# Editing a minibinder against a YdhG-like protein

The target was a YdhG-like domain-containing protein from Actinomycetes: MTIKTLDEHLETIPNADNRARMVDVLDWVSCKFPELEPRIAWNQPMSTHHGTYIIGFSAASKHMAMAPERATMIRFEQIMRERGTDFGKMFARQPWNKPFDYELLDTFIQHQLAEKQDISPFWRPQS

The starting design was a minibinder of 76 residues: VSLSSSSSSARRRAVAREFREVFRQLRRKYEARGEKQKLADLDLAAHFVENYTEGGEYNPDMESIIRQLRALLARP

A model of the two together, with the target as the first chain:
């Protein structure tokens, strides 16, 4: 019922190739950004830094999604449009049947880290 | 076996309405008590549910999140 581990989250993804994709993406984050602390919250995997939210992930039947914060989504909206990224206000969706956009993920995480360098609250302050 | 179609739009709207209802009540409760960490956790739940409410495909985890929030609301 309550998902506390990555393995439990992965078991909610019925397609084995899609599970492997989620693992590959999360492993890539850990390797590229070893300073990030992985955790599970609300049954979703995420990465934090010094107790602040950096990026979270979710899965659906046709895509996974990566979610920085609203301000970062706004900052890179033009880039996402140019790349043909399917996005909403809070999520950049990555179809399982297309290559994962690791450049965009890298851009989100680097921007989140730069903007939250000395911030204590879990979310970025709204001005 | 082909499943009978369910209206994903209607289900999505019902999930969104239920989430907003529970979210609003919990937020009022935690604000009244000064529960800063619980407010941050609640906002995180909203963050993850938004993919579905913005038109992403149905995810059974959304019902689990709402169920967890209802259980939290029922606590004294």
């Amino acid at each position: 019922m309550t998902i506390k581990t990555l393995d439990e989250h992965l078991e909610t993804i019925p397609n084995a190739d899609n599970r492997a994709r989620m693992v590959d993406v999360l492993d890539w984050v850990s390797c590229k950004f070893p300073e990030l602390e992985p955790r599970i919250a609300w049954n979703q995997p995420m990465s934090t830094h010094h107790g602040t939210y950096i990026i979270g992930f979710s899965a659906a039947s046709k895509h996974m999604a990566m979610a920085p914060e609203r301000a970062t989504m706004i900052r890179f909206e033009q880039i996402m449009r140019e790349r043909g990224t399917d996005f909403g206000k809070m999520f950049a969706r990555q179809p399982w049947n297309k290559p994962f956009d690791y450049e965009l993920l890298d851009t989100f995480i680097q921007h989140q880290l730069a903007e939250k360098q000395d911030i204590s609250p879990f979310w970025r302050p709204q001005s | 076996v082909s499943l009978s179609s369910s209206s994903s739009s209607a289900r999505r709207r019902a999930v969104a309405r239920e989430f907003r209802e529970v979210f609003r009540q919990l937020r009022r409760k935690y604000e009244a008590r000064g529960e800063k960490q619980k407010l941050a956790d609640l906002d995180l739940a909203a963050h993850f549910v938004e993919n579905y409410t913005e038109g992403g495909e149905y995810n059974p985890d959304m019902e689990s999140i709402i169920r967890q929030l209802r259980a939290l609301l029922a606590r004294p």

Every structure and every effect on binding that follows was predicted by computation, and none was measured.

Let us begin with the site. The binder's second helix lay across the target's strands and neighbouring loops. At one end, binder Leu44 sat in a hydrophobic patch that included target Trp42, Met46, Tyr53, Phe122 and Trp123. Farther along, the helix passed target Met90, Phe91 and Arg93, while the binder's third helix rested against target Trp42. Each variant was built on, and compared with, the best design so far, which we will call the incumbent.

## Glutamate in place of Asn51

Glutamate in place of the binder's Asn51 was predicted to be harmless but no improvement, and it was not kept. On the second helix, the asparagine had touched target Phe91 and hydrogen-bonded to target Arg93. Glutamate retained only the Phe91 contact, forming no salt bridge despite the nearby positive charge.

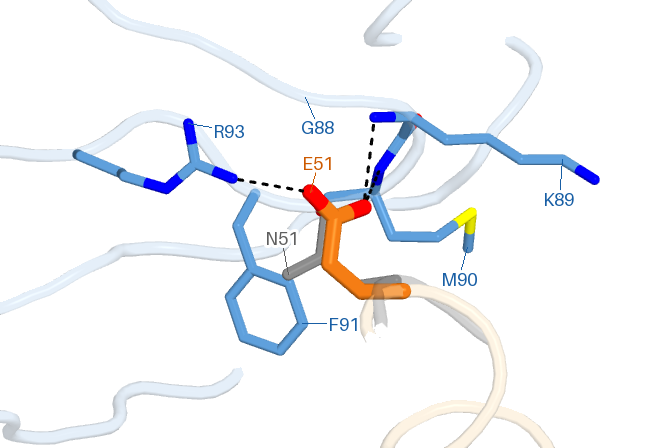
Glutamate (orange) in place of binder Asn51 (gray), near target Phe91 and Arg93 (blue), with the old binder laid onto the new pose. In every panel, a dashed line is a polar contact in that particular model; some don't hold up in repeat predictions, and the text doesn't count them.

## Glutamate in place of Asp43

With glutamate in place of the binder's Asp43, predicted affinity stayed about level, and the incumbent remained. Both acids leaned from the second helix against target Trp123, so the extra methylene group apparently added little.

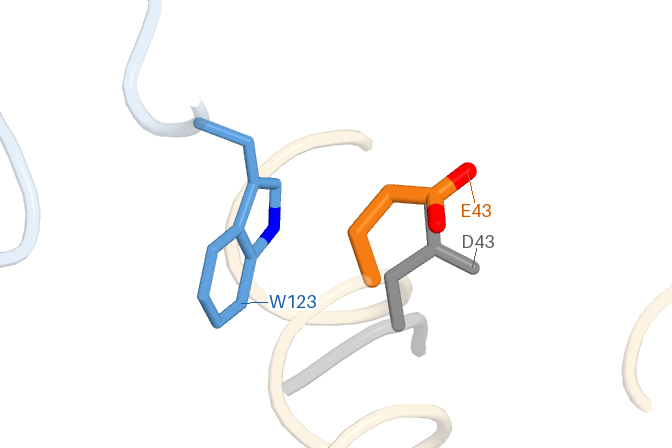
Glutamate in place of binder Asp43, beside target Trp123.

## Leucine in place of Asp61

Leucine in place of Asp61, on the binder's third helix, performed about as well as the incumbent in silico. A hydrogen bond to target Gln44 gave way to packing against target Ile3, Thr12 and Asn43. The two kinds of contact may have been of similar worth, and the aspartate stayed.

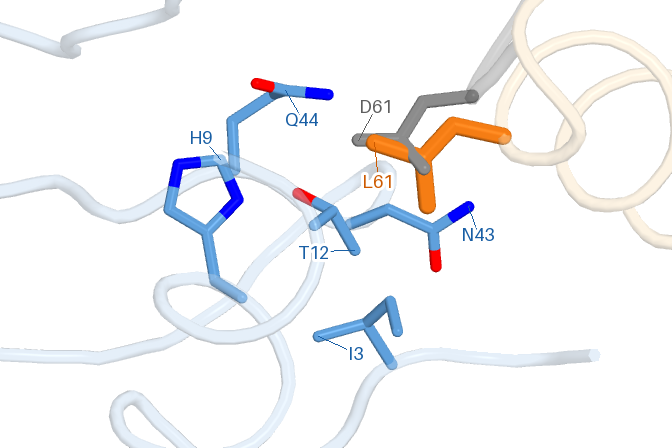
Leucine in place of binder Asp61, with target Ile3, Thr12, Asn43 and Gln44.

## Serine in place of Glu50

Serine in place of the binder's Glu50 was predicted to strengthen binding, and this variant became the incumbent. The glutamate had reached from the second helix to target Met90 and Phe91, which serine only grazed. Removing a charge from beside those nonpolar side chains may have been worth the lost packing. Elsewhere, a hydrogen bond to target Asn43 passed from binder Ser64 to binder Asp61, and binder Glu57 lost one to target Ser61, so the cause need not have been local.

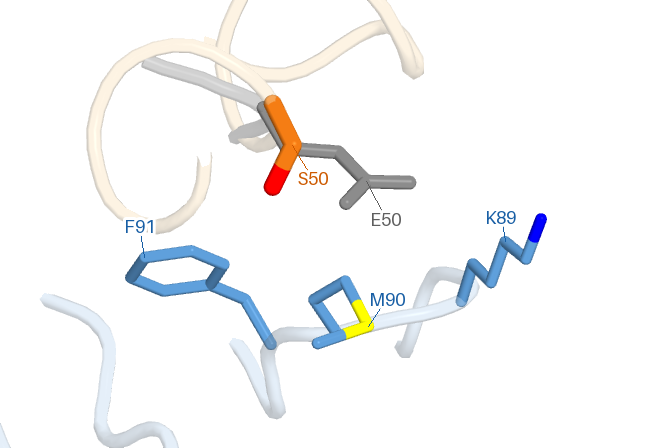
Serine in place of binder Glu50, near target Lys89, Met90 and Phe91.

## Aspartate in place of Gly55

The variant with aspartate in place of the binder's Gly55 underperformed in silico and was set aside. Glycine, at the end of the second helix, had only brushed target Arg93. Aspartate made similarly faint contact with target Gly88, Lys89 and Arg93, while binder Phe48 came away from target Phe91. A plausible reading is that the carboxylate gave up some water without finding a firm partner.

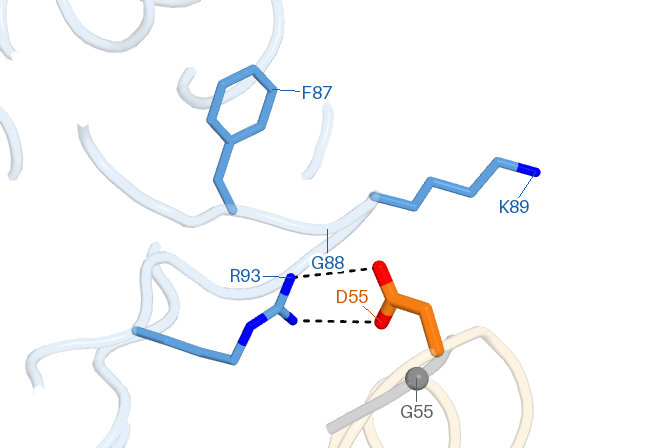
Aspartate in place of binder Gly55, near target Gly88, Lys89 and Arg93.

## Arginine in place of Asp43 and lysine in place of Glu54

Arginine in place of the binder's Asp43, together with lysine in place of its Glu54, was predicted to be very harmful, and neither was kept. In the incumbent, Asp43 had rested on target Trp123, and Glu54 had hydrogen-bonded to the backbone of target Lys89 and Met90. The variant could not be placed reliably on the target. Positive charge near target Lys89 and Arg93 may have been repelled, but we cannot assign the loss to either edit alone.

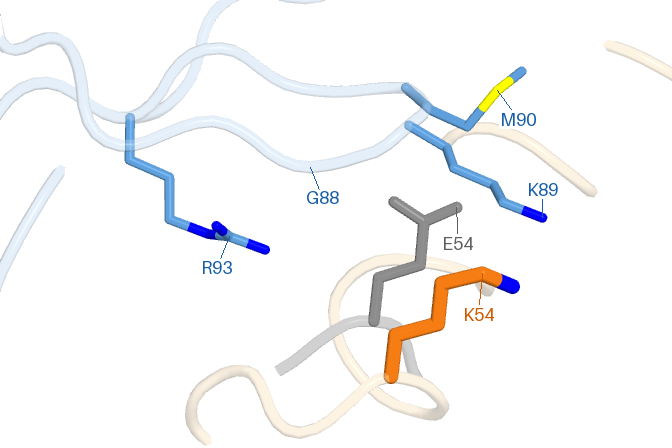
Lysine in place of binder Glu54, with target Gly88, Lys89, Met90 and Arg93.

## Phenylalanine in place of Leu44

With phenylalanine in place of the binder's Leu44, predicted affinity decreased sharply, so leucine stayed. It had been surrounded by target Trp42, Met46, Tyr53, Phe122 and Trp123, whereas the variant yielded no trustworthy arrangement of the complex. Phenylalanine is hydrophobic too, but its rigid ring was probably too large for the space.

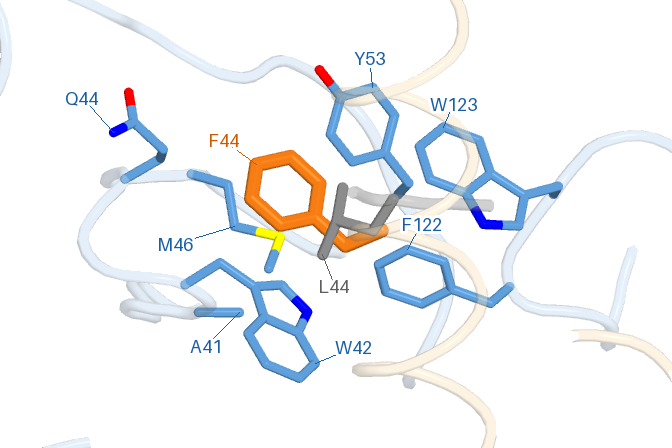
Phenylalanine in place of binder Leu44, among target Trp42, Met46, Tyr53, Phe122 and Trp123.

## Tryptophan in place of Asn51

Tryptophan in place of the binder's Asn51 was predicted to weaken binding greatly and was dropped. Asparagine had fitted against target Phe91 while hydrogen-bonding to target Arg93. With tryptophan, the binder's position became uncertain. The bulky indole likely crowded this spot, and it had no oxygen to offer the arginine.

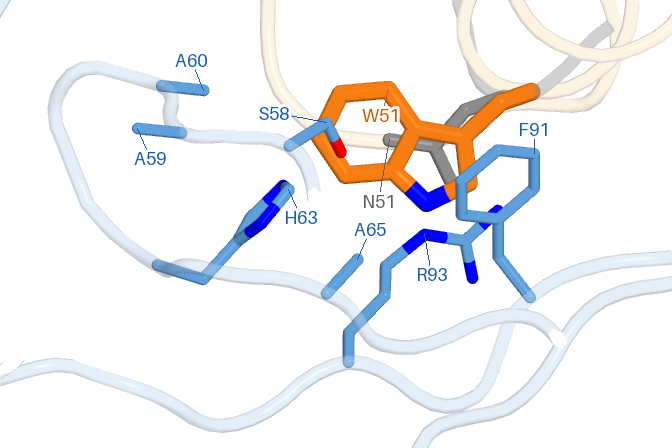
Tryptophan in place of binder Asn51, laid onto the earlier design's pose, near target His63, Phe91 and Arg93.

## Isoleucine in place of Gly55

The variant with isoleucine in place of the binder's Gly55 outperformed the incumbent in silico by a wide margin and replaced it. Where glycine had hardly reached target Arg93, isoleucine settled against both that residue and target His63. Binder Tyr52 gained a hydrogen bond to the backbone of target Ala59, and binder Glu57 shifted its contacts from target Lys62 and His63 toward Ser61. Recall that aspartate had fared poorly here. Despite its polar neighbours, this gap seemed to suit a nonpolar side chain, which may also have steadied the helix.

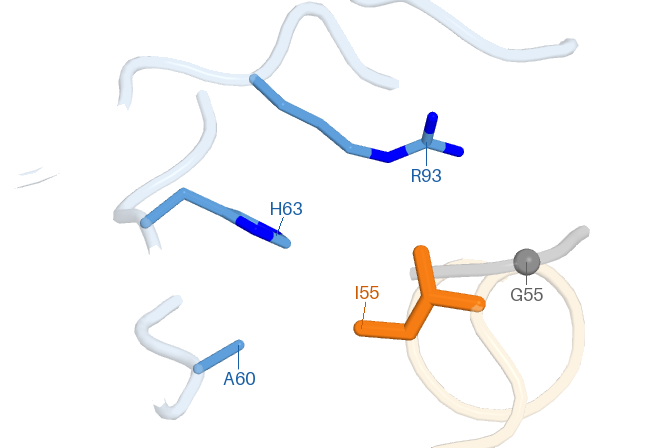
Isoleucine in place of binder Gly55, with target Ala60, His63 and Arg93.

## Valine in place of Asp41

Valine in place of the binder's Asp41 was expected to hurt binding and was not carried forward. It preserved the backbone hydrogen bond to target Trp42 and even added packing there. However, along the same helix, binder Leu44 lost its packing with target Ala41, as did binder His47 with target Tyr53. The branched valine may have nudged the helix, costing its neighbours more than it gained.

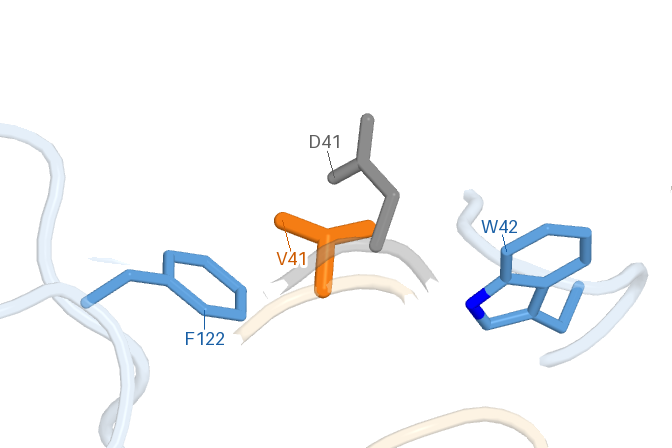
Valine in place of binder Asp41, beside target Trp42 and Phe122.

## Glutamate in place of Asn51, alongside Ser50 and Ile55

When glutamate in place of the binder's Asn51 was tried on the current incumbent, predicted affinity increased, and the edit was kept. Asparagine had by now been hydrogen-bonding to target His63 and Arg93. Glutamate held on to the His63 bond and the contact with target Phe91, and it formed a salt bridge with Arg93. Binder Tyr52 also gained packing against target Ala59. Notice that this same edit had earlier made no difference. Presumably Ser50, Ile55 or both had changed the setting so that the charges could pair.

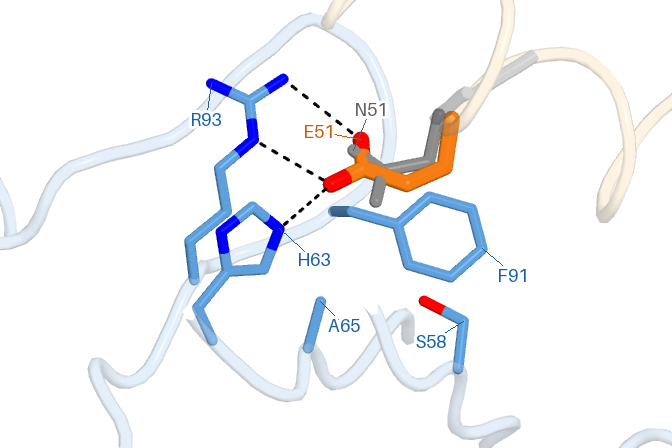
Glutamate in place of binder Asn51, with target His63, Phe91 and Arg93.

## Tyrosine in place of Glu54

Tyrosine in place of the binder's Glu54 was predicted to be harmful, and the incumbent stood. Near the end of the second helix, glutamate had touched target Gly88, hydrogen-bonded to the backbone of target Lys89 and made a salt bridge with target Arg93. Tyrosine merely lay against Arg93, which apparently could not make up for the polar interactions.

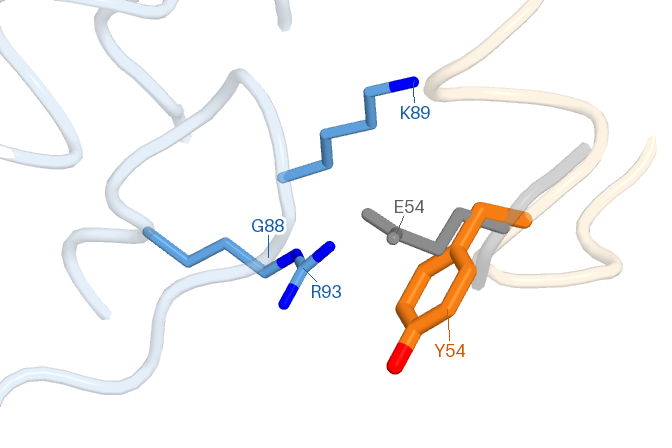
Tyrosine in place of binder Glu54, near target Gly88, Lys89 and Arg93.

## Isoleucine in place of Leu44 and asparagine in place of His47

Isoleucine in place of the binder's Leu44, combined with asparagine in place of its His47, left predicted affinity about the same, and neither was adopted. Of the hydrophobic patch, isoleucine reached only target Trp42 and Tyr53. Asparagine touched only target Met90, giving up histidine's hydrogen bond to target Tyr53 and its aromatic contacts. Meanwhile, binder Phe48 picked up target Met46, Phe57 and Ser58, which may have compensated.

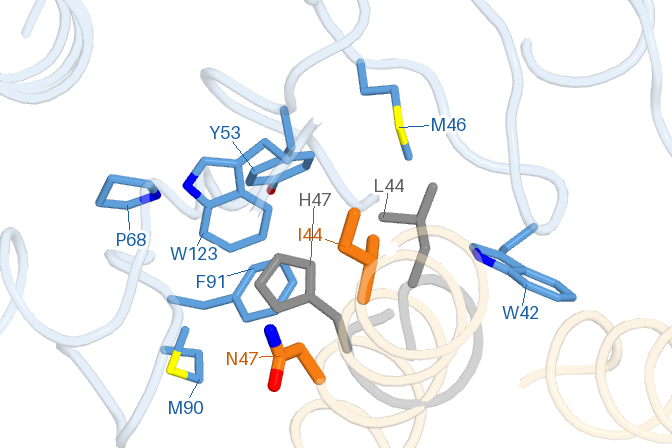
Isoleucine and asparagine in place of binder Leu44 and His47, with target Trp42, Tyr53, Met90 and Trp123.

## Serine in place of Leu69

Serine in place of Leu69, on the binder's third helix, was predicted to weaken binding and was discarded. Leucine had helped cover target Trp42, while serine made no lasting contact with the target. The small polar side chain probably left that ring less well buried.

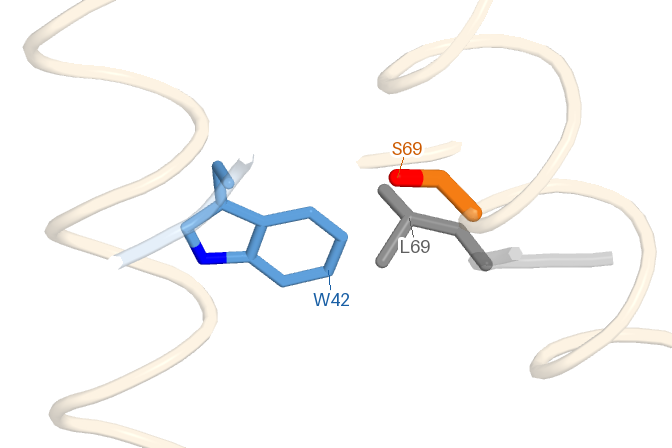
Serine in place of binder Leu69, beside target Trp42.

## Aspartate in place of Glu51

With aspartate in place of the binder's Glu51, the design underperformed in silico, so glutamate remained. Aspartate still touched target Phe91 and found a hydrogen bond to target Ser58, but it lost the bond to target His63 and the salt bridge with target Arg93. Since the charge was unchanged, shorter reach was the likely cause.

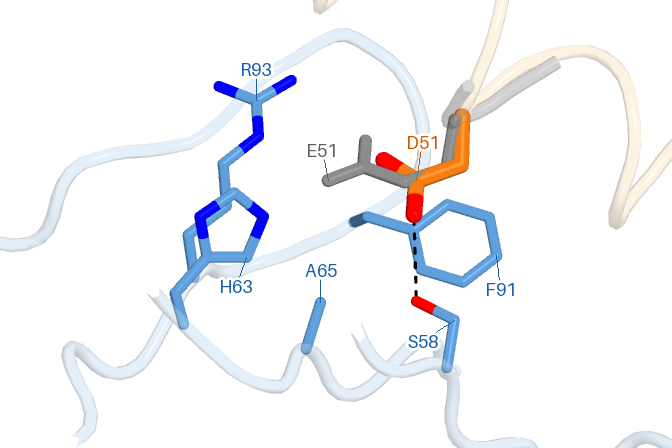
Aspartate in place of binder Glu51, with target Ser58, His63, Phe91 and Arg93.

## Tryptophan in place of Tyr52 and valine in place of Ile66

Tryptophan in place of the binder's Tyr52 and valine in place of its Ile66 were together expected to help binding, and both were kept. On the second helix, tyrosine had touched target Ala59 and hydrogen-bonded to its backbone, whereas tryptophan lay against target Gln44. Position 66, on the third helix, had no persistent target contact before or after. These contacts did not clearly explain the gain, and neither edit was tested alone.

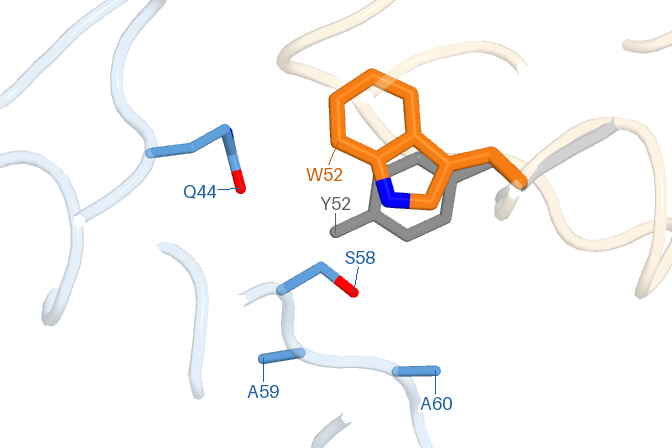
Tryptophan in place of binder Tyr52, with target Gln44 and Ala59.

## The resulting design and what the predictions favored

That variant was the best overall, and it far outperformed the starting design in silico. It carried Ser50, Glu51, Trp52, Ile55 and Val66.

Its sequence was: VSLSSSSSSARRRAVAREFREVFRQLRRKYEARGEKQKLADLDLAAHFVSEWTEIGEYNPDMESIVRQLRALLARP

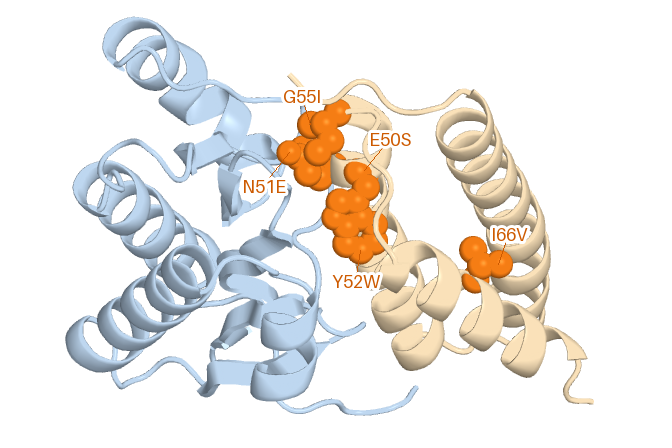
The whole final complex, with the target pale blue, the binder pale orange and the side chains that differ from the start as orange spheres.

So what did this target want from a binder? Around target Trp42 and Trp123, the predictions favored hydrophobic side chains of the proper size. Leucine suited binder positions 44 and 69, although isoleucine at 44 was tolerated together with asparagine at 47. Around target His63 and Arg93, they favored isoleucine at binder position 55 and glutamates at 51 and 54, long enough to pair with the arginine. The glutamate at 51 paid off only once Ser50 and Ile55 were present. They also favored that small, uncharged serine beside target Met90 and Phe91, and binder Trp52 and Val66 as a pair.

The predictions argued against large rings at binder positions 44 and 51, aspartate at 51 or 55, valine at 41, tyrosine at 54, serine at 69, and positive charges at 43 and 54 together. Above all, they favored filling the gap beside target His63 and Arg93 without crowding the positions that were already snug.